The surface this binder covers is a largely hydrophobic patch, formed by several helices and their adjoining loops and interrupted by a few charged side chains. It belongs to the C-terminal domain of human glutathione S-transferase omega-1.

Target sequence: DPYEKACQKMILELFSKVPSLVGSFIRSQNKEDYAGLKEEFRKEFTKLEEVLTNKKTTFFGGNSISMIDYLIWPWFERLEAMKLNECVDHTPKLKLWMAAMKEDPTVSALLTSEKDWQGFLELYL

The binder is a 68-residue minibinder that meets it with two helices.

Starting sequence: MSEEKKKKAREFILRKIKKWVKQIKAVPKDDPDYYEKREALIYVAERYLEIYEFFFGEDPLEEFYKLL

In silico complex, binder last:
């Protein structure tokens, strides 16, 4: 379906800044000066919230989980690990989406353990 | 990134791959959704490997496919 493919491409373009923001946040070494980075996250998340609001669906591809949801999920998992949960306080549909993703059996089976998250940070930092 | 950290990153990634391969192979062959469940696990694991490539610069996909 060309319309669905165009929507998925638009979501990926809107999401394109999140990976570099995650990298910037991790490399900034701490810090209580994160307000600017948090605001950048909030701006990007507002764009994703608008997609869910306009589609009126639980997931980005519809009311069932799909490939586009799996594509972006691991970046959102890192958001929780970095304690940036407040960045979705203004985006309630996105917040609900994150909760729904964690209940999916595939996502749940592959969640990053605390040990593996600390190992990742030690290697990257 | 130092050569020592590159070696440790490759070891970390390989350990994750082996865990994921074990989980993928654990899907029962008589499950009515056997292929669909395995495809979903593989797809999500690939997304995590892309994150590790982004941060560590190592391309882990060939090793993942070899162990599947």
């Amino acid at each position: 379906d060309p319309y669905e493919k165009a929507c998925q491409k638009m979501i990926l373009e809107l999401f394109s800044k999140v990976p570099s923001l995650v990298g910037s946040f991790i490399r900034s070494q701490n810090k209580e000066d994160y307000a600017g980075l948090k605001e950048e996250f909030r701006k990007e998340f507002t764009k994703l919230e608008e997609v869910l609001t306009n589609k009126k669906t639980t997931f980005f591809g519809g009311n069932s989980i799909s490939m586009i949801d799996y594509l972006i999920w691991p970046w959102f998992e890192r958001l929780e690990a970095m304690k940036l949960n407040e960045c979705v306080d203004h985006t309630p549909k996105l917040k609900l989406w994150m909760a729904a993703m964690k209940e999916d059996p595939t996502v749940s089976a592959l969640l990053t353990s605390e040990k593996d998250w600390q190992g990742f940070l030690e290697l990257y930092l | 990134m130092s050569e020592e950290k590159k070696k440790k990153a490759r070891e970390f990634i390989l350990r994750k791959i082996k865990k994921w391969v074990k989980q993928i192979k654990a899907v029962p062959k008589d499950d009515p959704d056997y292929y669909e469940k395995r495809e979903a696990l593989i797809y999500v694991a690939e997304r995590y490997l892309e994150i590790y490539e982004f941060f560590f610069g190592e391309d882990p996909l060939e090793e993942f496919y070899k162990l599947l």

Every structure and binding effect described here comes from computation rather than measurement. Each candidate mutates the parent sequence, meaning the best binder so far, and is compared with it.

The first candidate carries K19R, W20F, Y43T and Y48S, and its predicted binding improves. On binder helix 1, R19 trades lysine's salt bridge with target D116 for hydrogen bonds to the target backbone at A109 and L111, while F20 keeps tryptophan's contact with target L110. On helix 2, T43 adds target L71 to its neighbours M67 and Y70, and S48 gives up tyrosine's hydrogen bond to target E77, only grazing P74. Smaller side chains may let the helices settle better, but no mutation can be credited alone. All four are carried forward.

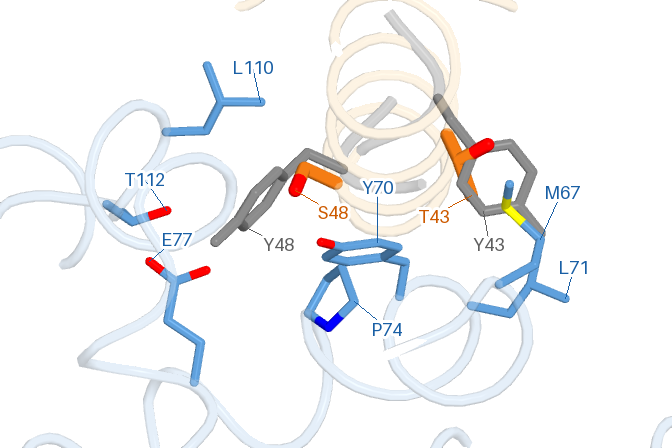
Y48S and Y43T near target M67, Y70, L71, P74 and E77, with old side chains gray, new ones orange and target residues blue. Dashes in these pictures mark polar contacts in a single prediction; a bond that most other predictions lack is treated as absent in the text.

The A9V, F12E, A40W and F54M variant is predicted to bind less avidly than the parent sequence. V9 gains contact with target L123, W40 keeps alanine's partners, and M54 adds target G23. F12, however, had covered target D116, G119, F120 and L123, whereas E12 rests only on G119 and brings a negative charge near D116. Lost hydrophobic contact and charge repulsion are plausible causes, though F12E is not isolated. The parent sequence stays.

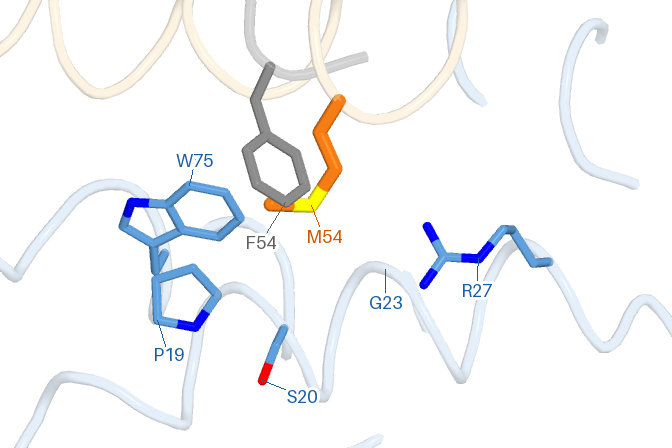
F54M beside target P19, G23 and W75.

With K5W, F12E, R47F and F55I in place, predicted binding falls sharply. The binder cannot be placed reliably, leaving only the old contacts to interpret. K5 was peripheral, but R47 hydrogen-bonded to the backbone of target L71, and F55 lay among target V22, G23, I26, W75, F120 and Y124. Disturbing these two along with F12 may remove too much support at once. None is kept.

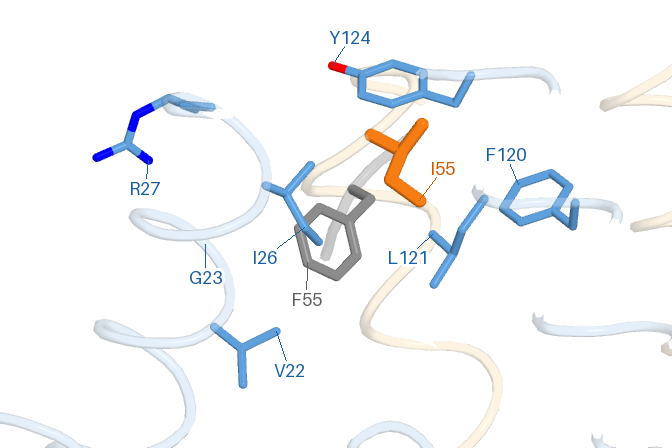
F55I with target V22, I26, F120 and Y124.

Next, F54L alone versus the parent sequence: they are predicted to bind about equally. On helix 2, leucine keeps phenylalanine's contact with target W75 and exchanges target P19 for I26. An aromatic ring seems dispensable here, but with no gain, F54 stays.

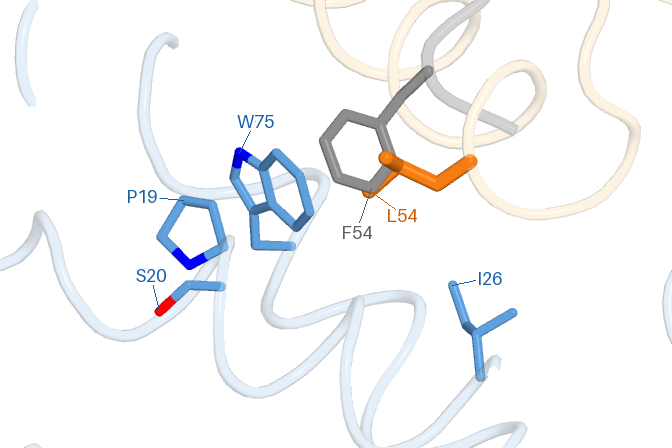
F54L among target P19, I26 and W75.

Grafting F56L onto the parent sequence slightly improves its modelled grip. Phenylalanine at this helix 2 position touched target F120, L123 and Y124; leucine touches only F120. Elsewhere, binder M1 reaches target Y124 and binder S48 hydrogen-bonds to target R78, so the small benefit may come from a subtle reseating of the binder. F56L is carried forward.

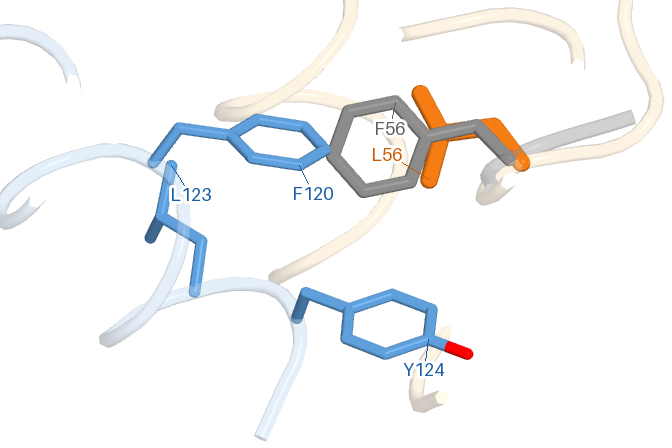
F56L beside target F120, L123 and Y124.

Predicted binding with K8E, A9L, T43Y and E53K holds. L9 spreads over target F120, L123 and Y124, where alanine hardly reached L123, while Y43 loses threonine's contact with target L71. E8 still lies against target L123, and position 53 has no lasting contact before or after. Binder K16 also comes close to the like charge of target R78. Gains and losses may cancel, and none of the mutations is adopted.

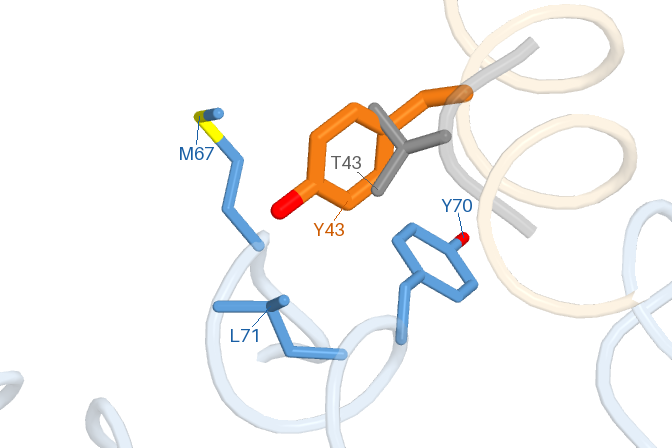
T43Y next to target M67, Y70 and L71.

The F54L variant, now made alongside L56, is expected to bind about as well as the parent sequence. Leucine lets go of target P19 but stays on W75, and binder A9 and I13 pick up target F120. The contact with the tryptophan may be what matters most at position 54. The parent sequence is unchanged.

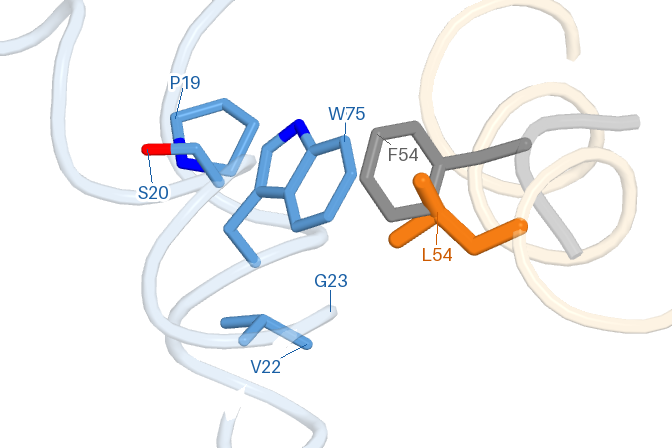
F54L with target P19, G23 and W75.

With S48F in place, computed binding falls. Serine on helix 2 touched target P74 and hydrogen-bonded to R78; phenylalanine meets target P74, E77 and L110 but cannot make that bond. Binder R19 also loses its hydrogen bond to the backbone of target L111. The ring may crowd this partly polar spot and shift its neighbours, so a larger footprint need not mean a better fit. S48 stays.

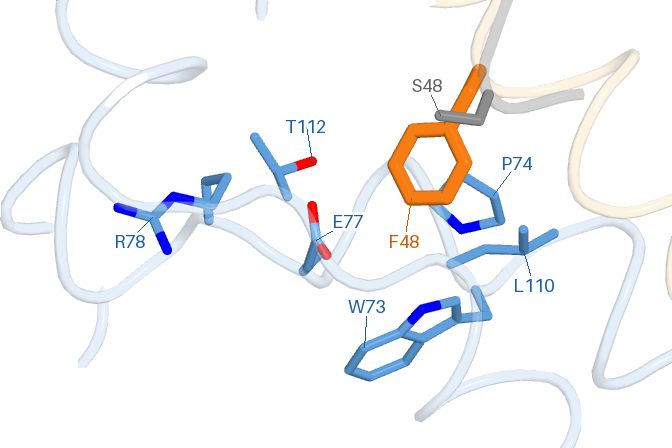
S48F among target P74, E77, R78 and L110.

Then K5N versus the parent sequence: expected binding is about the same. Near the start of helix 1, asparagine keeps lysine's contact with target L123 and adds a hydrogen bond to its backbone. Meanwhile binder F12 slips off target D116 and F120, which may offset the new bond. K5 is retained.

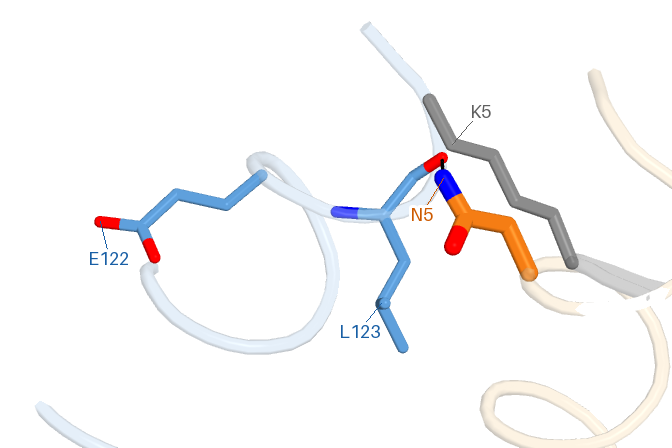
K5N beside target E122 and L123.

Introducing K16E into the parent sequence improves its predicted grip. Both side chains at this helix 1 position touch and hydrogen-bond to target T112, so direct contacts do not explain the gain. Charge might: lysine approached target R78 in an earlier candidate, and glutamate would suit that positive neighbour better. Binder R19 also gains a hydrogen bond to target T112, and binder A9 and I13 settle onto target F120, although binder S48 loses its contacts. K16E is carried forward.

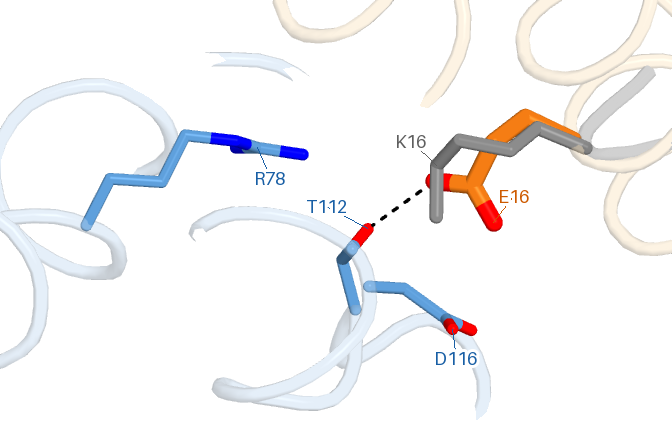
K16E with target R78, T112 and D116.

Modelled binding with F54L, on this new parent sequence, holds. Leucine keeps target P19 and W75 and swaps target G23 for V22, again suggesting that either hydrophobic side chain serves. F54 remains.

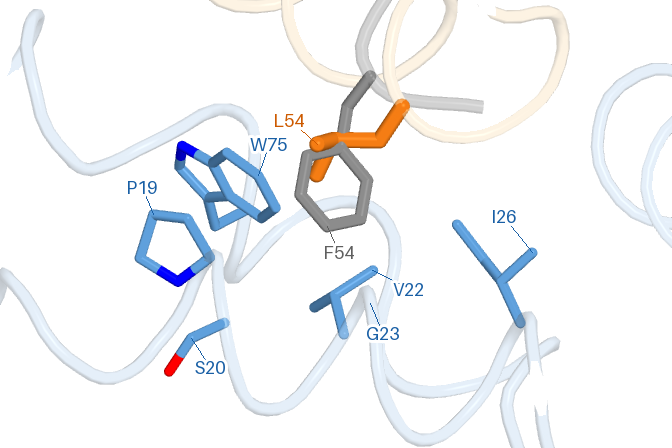
F54L near target P19, V22, G23 and W75.

The I13V, E16Q, R47G and F54L variant is expected to bind about as well as the parent sequence. V13 still meets target F120, and L54 lies on target I26 and W75. Q16 loses glutamate's hydrogen bond to target T112, and G47 gives up arginine's packing against target L71 and P74. The contacts do not explain why these losses cost so little, and the result cautions against calling E16 or R47 essential. Nothing is adopted.

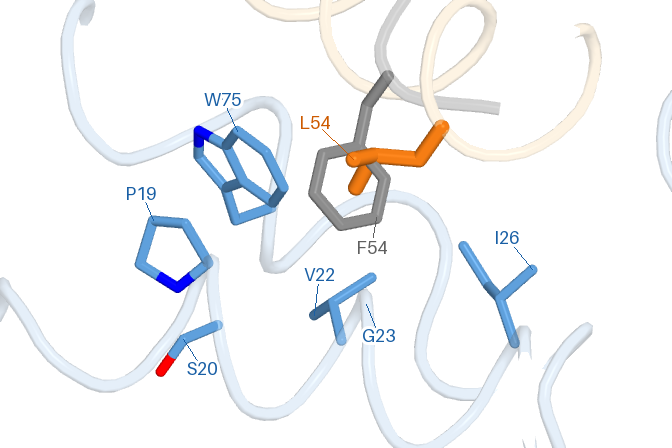
F54L alongside target P19, G23, I26 and W75.

With K5L in place, predicted binding falls. Leucine touches target L123 just as lysine did, but farther along helix 1, A9 and I13 lose target F120, and E16 no longer nestles against target T112. The helix may have shifted unfavourably. Losing the positive charge is unlikely to be the whole reason, since asparagine was tolerated here. K5 stays.

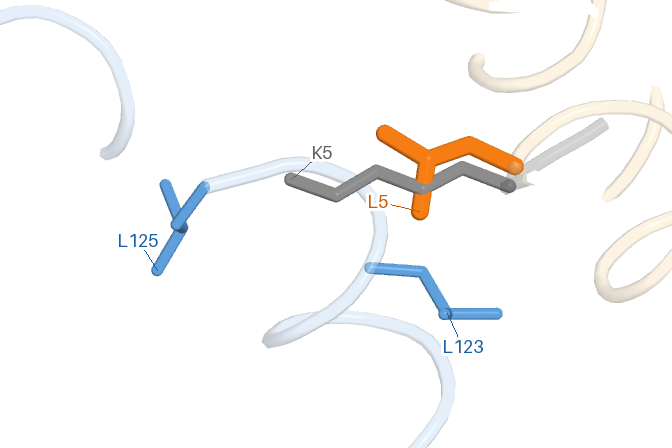
K5L beside target L123 and L125.

Now F20Y versus the parent sequence: they are computed to bind about the same. The ring on helix 1 still rests on target L110, and its new hydroxyl hydrogen-bonds to target R78 and T112, while binder E16 loses its packing on that threonine. The new bonds may only repay the cost of taking the hydroxyl out of water. F20 is retained.

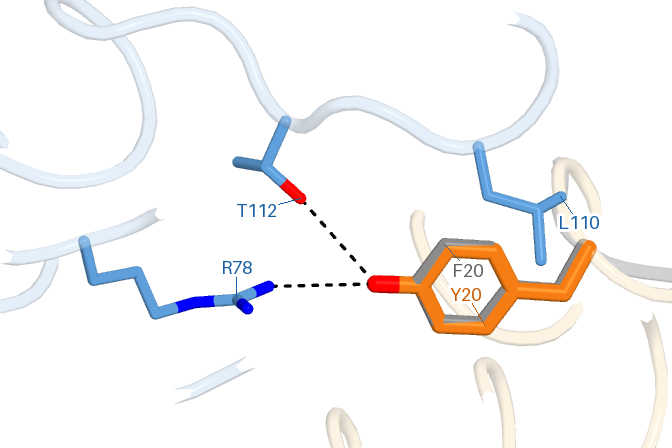
F20Y with target R78, L110 and T112.

The best design overall carries K16E, K19R, W20F, Y43T, Y48S and F56L. It is predicted to bind far better than the starting sequence, with a confidently modelled interface.

Final sequence: MSEEKKKKAREFILREIKRFVKQIKAVPKDDPDYYEKREALITVAERSLEIYEFFLGEDPLEEFYKLL

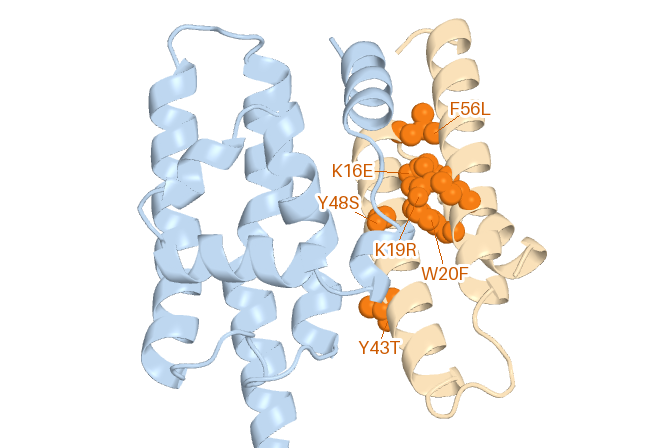
The whole final complex, with the target pale blue, the binder pale orange and the side chains that differ from the start as orange spheres.

The predictions favor a binder that covers the target's hydrophobic surface with both helices. Binder I51, Y52, F54 and F55 carry the interface around target W75, W117 and F120, with leucine an equal substitute at 54 and slightly preferred at neighbouring 56. Binder A9, F12 and I13 supply nonpolar contact with target F120, while binder F20, L41 and V44 surround target L110, and position 20 accepts tyrosine too. Around the target's T112 loop, the predictions prefer glutamate to lysine at binder position 16. They also favor arginine at 19 to bond with the target backbone, threonine at 43 against target M67, Y70 and L71, and a small polar serine at 48, though these arrived as a group with F20.

They disfavor phenylalanine at binder position 48 and leucine at 5. Less certainly, because the evidence comes from combined mutations, they warn against an acid at 12, next to target D116, and against giving up the aromatic ring at 55.